Student: The target is a bacterial Mut7-C RNAse domain-containing protein, possibly just one domain of it: MGARFAVDCNLGKLAKWLRILGYDTLYERGNADRSFLRKAAEEGRIALTRKRDLARLSPPGRLVVVKADHVVGQIGEVLETLALAPDPARRMTRCLRCNELMEEVARERVEGLVPAYIYERYPRFQRCPCCNGIFWPGTHRRHIEEALRKRSPDRRP

The starting design is a 64-residue minibinder: NEELVEFLDSFMEELFSEAEEFDDPEGEILFEKYQKAKAKIKSPEEKEELMADFLIEFYELAQQ

The two are predicted to dock like this:
């Protein structure tokens, strides 16, 4: 399982990127305050914020005040500060909107729900169980190419 | 981290190649936006940030 996060409203791109990297990440739209910190701690989540003042509230759990201005720097700062190494097998396995792990969906259930040229070209599809969004290899092409290049069919990420 | 940069570079190359193969009007608009912005950038750091922003936009587009 990996680290789990709660991210405040000033770090929206970071929250999406943490989900892309495979981390369970909740995104808080309201202003981060004592309630935000308490909820994160109760759920065993690392709180991420840009608000230095939150550190002064004696956070009940773990808090990282993110200083980098841009999302790639923010990602690096978080990973380095927490000594995390993202698992390549977990990349692009979470829905950006819903934070749920996506599930493989039977190909016949996707027919008519995606453009015909996508359906005909791609062998496997995933679906978010929350929003029902359909994902195909075009958004995950590297994962599929890695699976095919590694090989024999018995190696699946 | 270097692994993230390699992931971004590889993923972007695959997306560009894939977009050219598919007649996807919304994807084409997004790729043109990226190409115009990329042409103006000389700094590796700025390129990484652009790629990170583009990936988010593309992933959100592919949810439909």
């Amino acid at each position: 399982m990996g680290a789990r996060f709660a991210v405040d409203c000033n770090l929206g791109k970071l929250a999406k990127w943490l989900r892309i990297l495979g981390y369970d990440t909740l995104y808080e739209r309201g202003n981060a305050d004592r309630s935000f910190l308490r909820k994160a701690a109760e759920e065993g989540r690392i709180a991420l914020t840009r608000k230095r003042d939150l550190a002064r509230l004696s956070p009940p759990g773990r808090l990282v005040v993110v200083k980098a201005d841009h999302v790639v720097g923010q990602i690096g700062e978080v990973l380095e500060t927490l000594a995390l190494a993202p698992d390549p097998a977990r990349r692009m396995t979470r829905c950006l909107r819903c934070n749920e792990l996506m599930e493989e969906v039977a190909r016949e259930r996707v027919e008519g729900l995606v453009p015909a040229y996508i359906y005909e070209r791609y062998p496997r599809f995933q679906r978010c169980p929350c929003c029902n969004g359909i994902f195909w290899p075009g958004t995950h092409r590297r994962h599929i190419e890695e699976a095919l290049r590694k090989r024999s069919p018995d190696r699946r990420p | 981290n270097e692994e993230l940069v390699e992931f971004l570079d590889s993923f972007m190359e695959e997306l560009f190649s894939e977009a050219e193969e598919f007649d996807d009007p919304e994807g084409e608009i997004l790729f043109e936006k990226y190409q115009k912005a990329k042409a103006k950038i000389k700094s590796p750091e700025e390129k990484e940030e652009l790629m990170a922003d583009f990936l988010i936009e593309f992933y959100e587009l592919a949810q439909q």

How does it sit on the target?

Tutor: It has three helices, but no reliable placement, so none of its residues has contacts we can name. Every structure and binding effect we discuss is a prediction, not a measurement.

Student: The first change to the binder is Y59M, in helix 3. Does the variant lose predicted affinity?

Tutor: No, affinity is preserved in the model. M59 lies against target I20, M92, L96 and F135, a hydrophobic patch that suits methionine, but the starting design remains the running best.

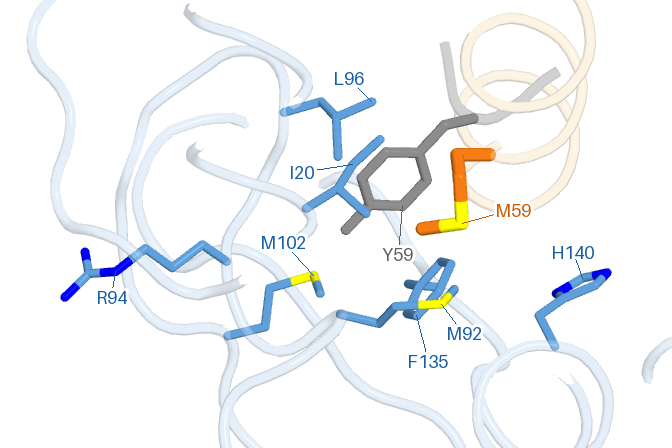
Y59M near target I20, M92, L96 and F135, with the old side chain gray, the new one orange and target residues blue. Only one of the repeated predictions is pictured each time, with dashes for its possible hydrogen bonds; the description keeps to bonds found in a majority of the models.

Student: F11L/A62I changes helices 1 and 3, where neither old residue has known partners. Which direction does predicted binding move?

Tutor: Nowhere; it stays about flat. Reshaping these nonpolar side chains leaves the binder unplaced, and neither change is kept.

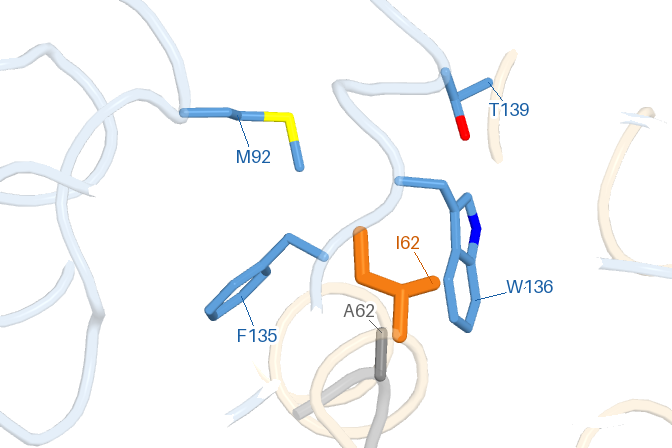
A62I near target M92, F135, W136 and T139.

Student: Does L15Y/A52E, in the same two helices, favour binding or disfavour it?

Tutor: The prediction disfavours it. Both nonpolar residues become larger and more polar, but with no settled pose, neither can be singled out.

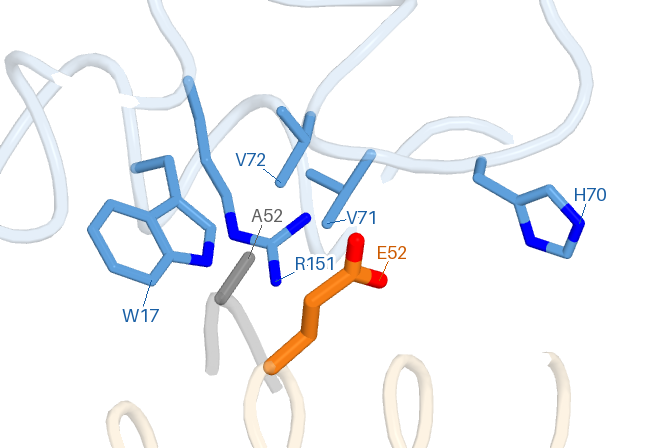
A52E near target W17, H70, V71 and V72.

Student: Would Y59W outcompete the running best?

Tutor: Plausibly not; they look evenly matched in the prediction. The larger ring brings no dependable placement, so the tyrosine stays.

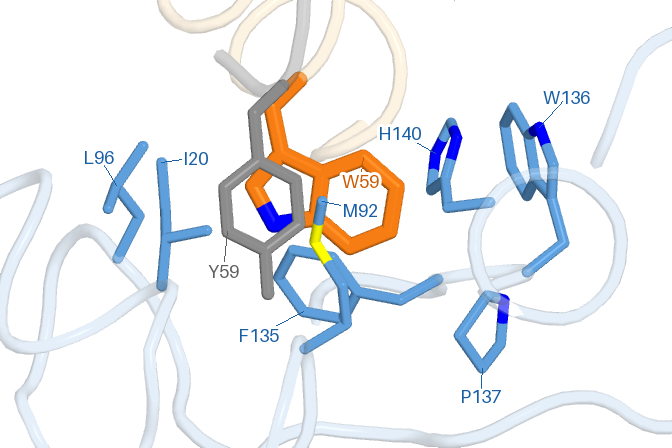
Y59W near target I20, M92, L96 and F135.

Student: E49R reverses a charge in helix 3, at a glutamate with no assigned partner. Is it neutral for binding?

Tutor: Yes, it is predicted to be roughly neutral. R49 rests against target H70, but that brings no clear gain, and it isn't kept.

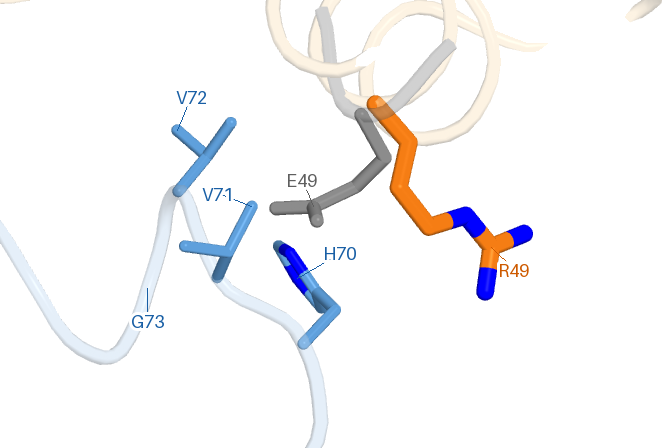
E49R near target H70, V71, V72 and G73.

Student: Estimate whether E49Y, at the same position, improves, impairs or maintains binding.

Tutor: It likely impairs predicted binding, and the pose is unresolved. Perhaps this position tolerates a flexible, charged side chain better than a rigid ring.

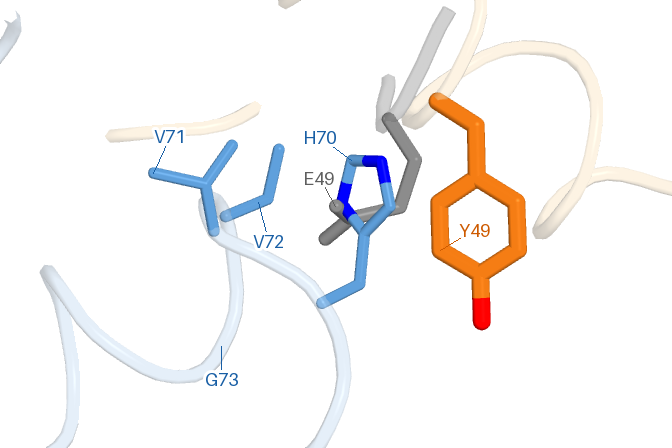
E49Y near target H70, V71, V72 and G73.

Student: E18M/Y59N removes a charge from helix 1 and a ring from helix 3. Does it lose affinity?

Tutor: Yes, predicted affinity is lost. There are no trustworthy contacts to explain why, and either change could be responsible.

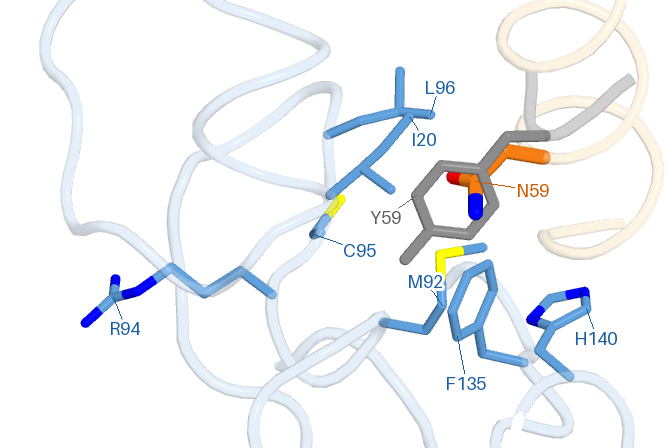
Y59N near target I20, M92, L96 and F135.

Student: Which direction does binding move with Y59Q alone?

Tutor: Downward, in the prediction, with no firm placement. An amide might suit the hydrophobic patch reached by methionine poorly, though that is only an inference.

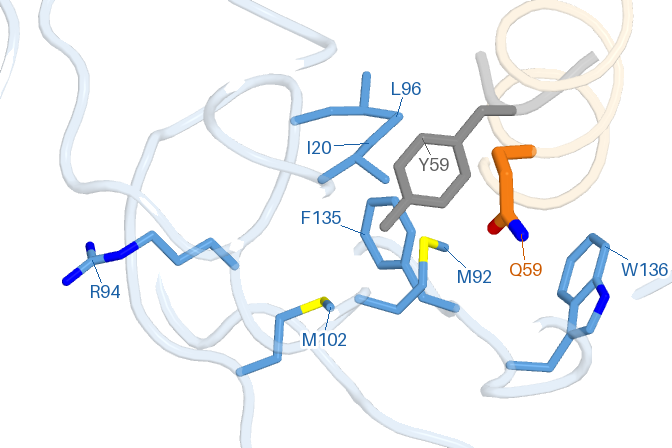
Y59Q near target I20, M92, L96 and F135.

Student: Does the smaller Y59T favour binding or disfavour it?

Tutor: Neither, it seems from the model. T59 touches target M92, L96 and F135, perhaps helped by its methyl group. Methionine, tryptophan and threonine all roughly match tyrosine, so size alone isn't decisive. We keep Y59.

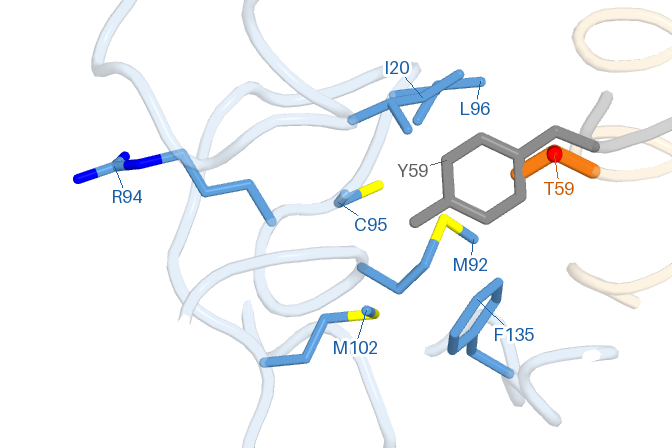
Y59T near target M92, L96 and F135.

Student: A52W enlarges a helix 3 alanine with no known contacts. Would it outcompete the running best?

Tutor: No, it is predicted to lose, and it has no clear pose. Both variants that enlarge A52 fare worse, which may mean space is tight.

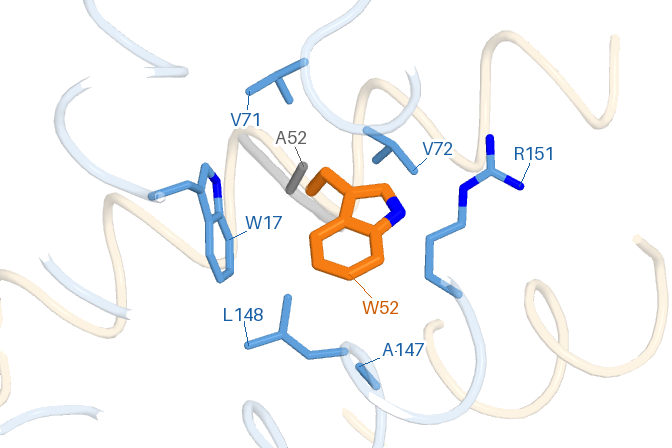
A52W near target W17, V71 and V72.

Student: I56E puts a charge in place of a helix 3 isoleucine, also without known contacts. Is that neutral?

Tutor: No, it's predicted to be detrimental. The binder remains unplaced, so I can only suggest that this position needs nonpolar surface.

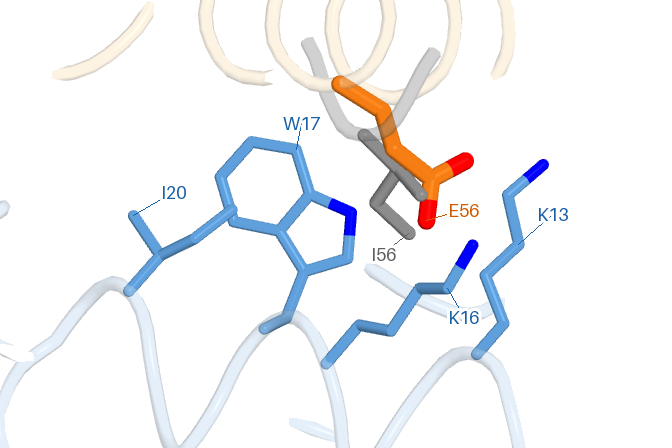
I56E near target K13, K16, W17 and I20.

Student: Estimate whether I56L improves, impairs or maintains binding.

Tutor: It likely maintains predicted binding, again without a settled pose. Leucine preserves the nonpolar surface, which fits that suggestion. The starting design is still the running best.

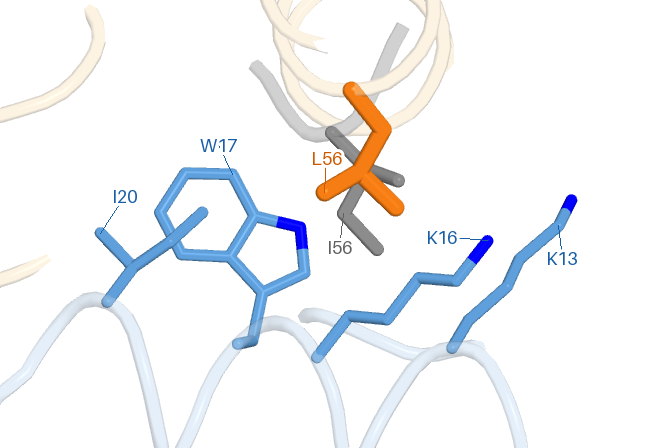
I56L near target K13, K16, W17 and I20.

Student: F22Y/E48N changes the loop after helix 1 and a helix 3 glutamate, neither with established partners. Does it lose affinity?

Tutor: No, it gains predicted affinity and becomes the running best. The binder now has a definite pose. Y22 lies against target Y117 and E120 and hydrogen-bonds to E120, while N48 touches target V72. The added hydroxyl may anchor the loop, and an uncharged residue may suit valine better, but the credit can't be divided.

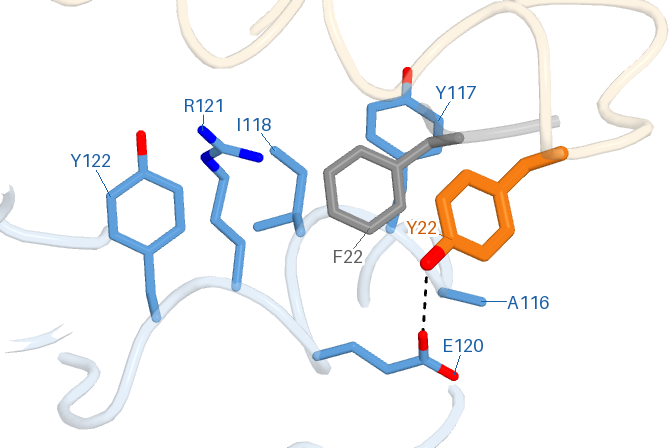
F22Y near target Y117, I118, E120 and R121.

Student: In that design, E14 in helix 1 hydrogen-bonds to target Y122. Which direction does binding move with E14Y?

Tutor: Upward, in the prediction, so it is carried forward. Y14 meets target H140, and the binder shifts. Its D24 gains a hydrogen bond to target Y117, A62 touches target P137, and Q64 forms a backbone-to-backbone hydrogen bond with target I134. The gain may owe as much to that repositioning as to the ring.

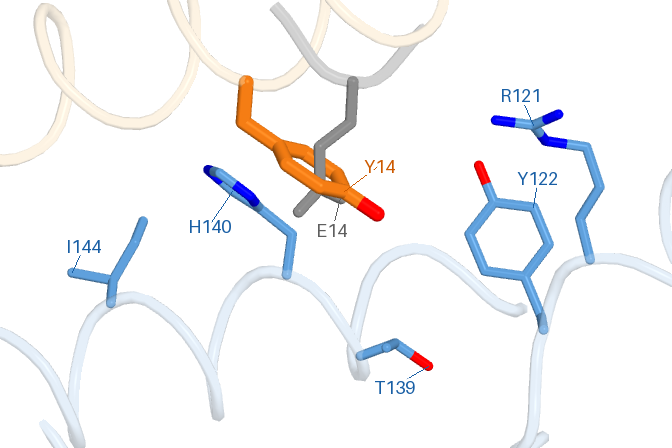
E14Y near target Y122, T139 and H140.

Student: Binder F7, in helix 1, touches target W17, R91 and I144, while I56 touches target K13, K16 and W17. Does F7Y/I56L favour binding or disfavour it?

Tutor: The prediction favours it, giving a new running best. The pose moves again. Y7 rests on target P86 and hydrogen-bonds to target R91, which phenylalanine's side chain cannot do. L56 keeps target K13 and W17. Binder L4 trades target W17 and I75 for L79, binder L8 trades W17 for I75, and binder F11 picks up W17. The hydroxyl is a tempting explanation, but I56L was only tried alone in an unplaced design, so it may contribute here.

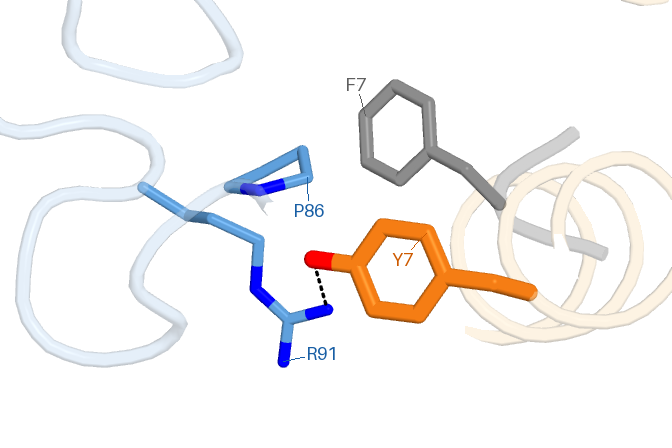
F7Y near target P86 and R91, with the old binder laid onto the new pose.

Student: L8 in helix 1 now touches target I75, and L55 in helix 3 touches target W17. Would L8F/L55D outcompete the running best?

Tutor: No, it is predicted to lose by a wide margin, and the pose is no longer reliable. Aspartate may bury a charge against the tryptophan, phenylalanine may crowd the interface, or both. The leucines stay.

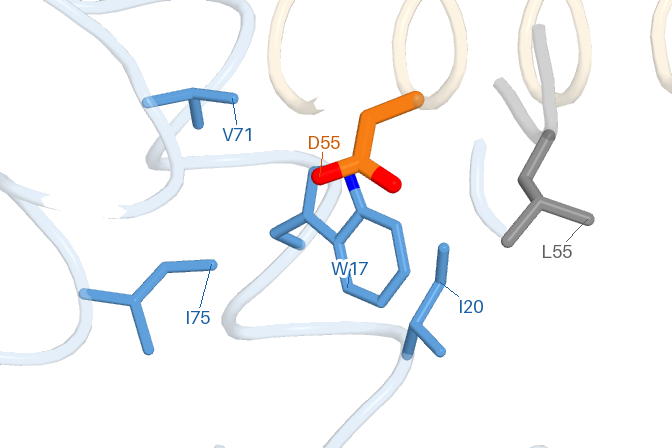
L55D near target W17, I20, V71 and I75, with the variant laid onto the earlier design's pose.

Student: Binder Y14 currently touches target H140 and I144. Is Y14E, restoring the original residue, neutral?

Tutor: No, it's predicted to be strongly beneficial, and it becomes the running best. E14 forms a salt bridge with target R91. Binder L4, Y7 and L8 also gain contacts with target P86, P88 and L21, respectively. Earlier, glutamate's partner was target Y122; the intervening shifts seem to have brought the arginine within reach. The better residue here apparently depends on the pose.

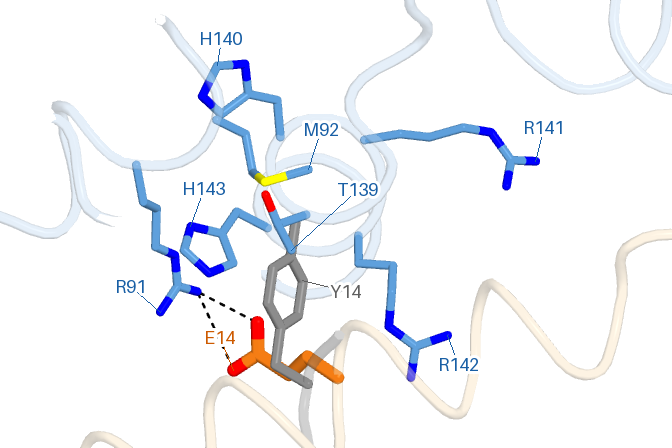
Y14E near target R91, M92 and H140.

Student: F11 in helix 1 contacts target W17, I20, L21, R91 and M92, while E32 in helix 2 has no lasting contact. Estimate whether F11A/E32K improves, impairs or maintains binding.

Tutor: It likely impairs predicted binding severely, so it is dropped. A11 only grazes target T139, and K32 finds no regular partner. The binder slides: its N1 loses a hydrogen bond to target E80, its L4 leaves target G76 and L79 for I75, and its Y7 and L8 move onto target W17. Losing the central ring is the likelier cause, though the charge reversal isn't tested separately.

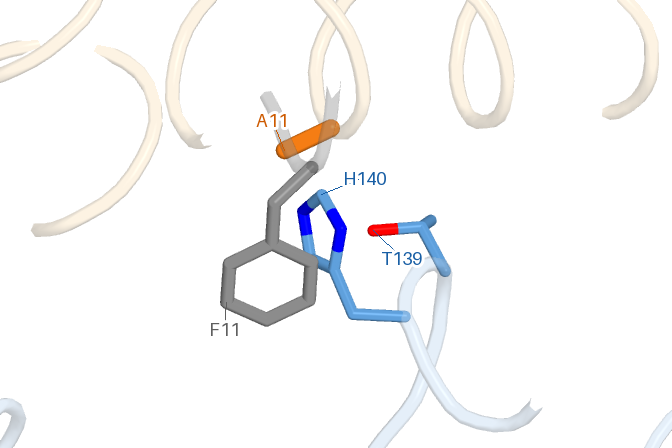
F11A near target T139 and H140, with the old binder laid onto the new pose.

Student: Which design is best overall?

Tutor: The one from the Y14E step, which carries F7Y/F22Y/E48N/I56L relative to the start: NEELVEYLDSFMEELFSEAEEYDDPEGEILFEKYQKAKAKIKSPEEKNELMADFLLEFYELAQQ

Its interface is confidently modelled, and its predicted binding is far better than the starting design's.

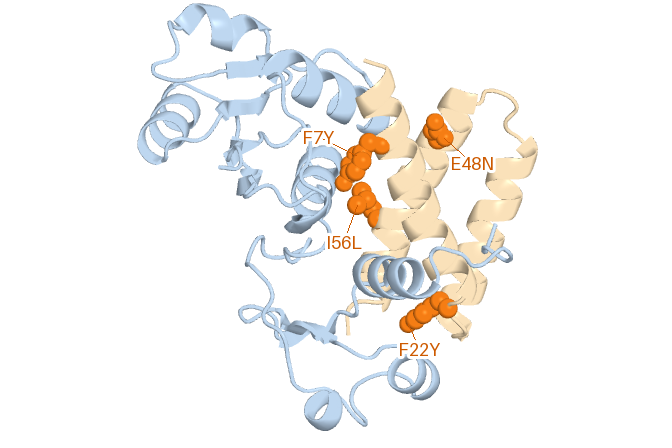
The final complex, with the target pale blue, the binder pale orange and side chains that differ from the start as orange spheres.

Student: So what does this target want from a binder?

Tutor: The predictions favour a hydrophobic centre around target W17, covered by binder F11, M12, L15, A52, L55 and L56. Position 11 seems to want a large nonpolar side chain, 52 a small one, and 56 leucine or isoleucine. Binder L4 and L8 extend that surface toward target L79, I75 and L21. Binder Y59 covers target M92 and F135, though that position looked fairly tolerant early on.

Around the edge, they favour matched polar groups. Binder Y7 and E14 engage target R91, and binder D53 and E60 form salt bridges with target K13 and K16. Binder E49 hydrogen-bonds to the target backbone at V71, V72 and G73. In the loop, Y22 now rests on target I118, while D23 and D24 hydrogen-bond to target Y117. Many of these contacts are never tested individually.

The predictions argue against a ring at 49, tryptophan at 52, glutamate at 56 and glutamine at 59, all judged before the pose settled. From paired changes, they also caution against shrinking F11, enlarging L8 or putting a charge at 55. As position 14 shows, a preference is worth rechecking whenever the binder moves.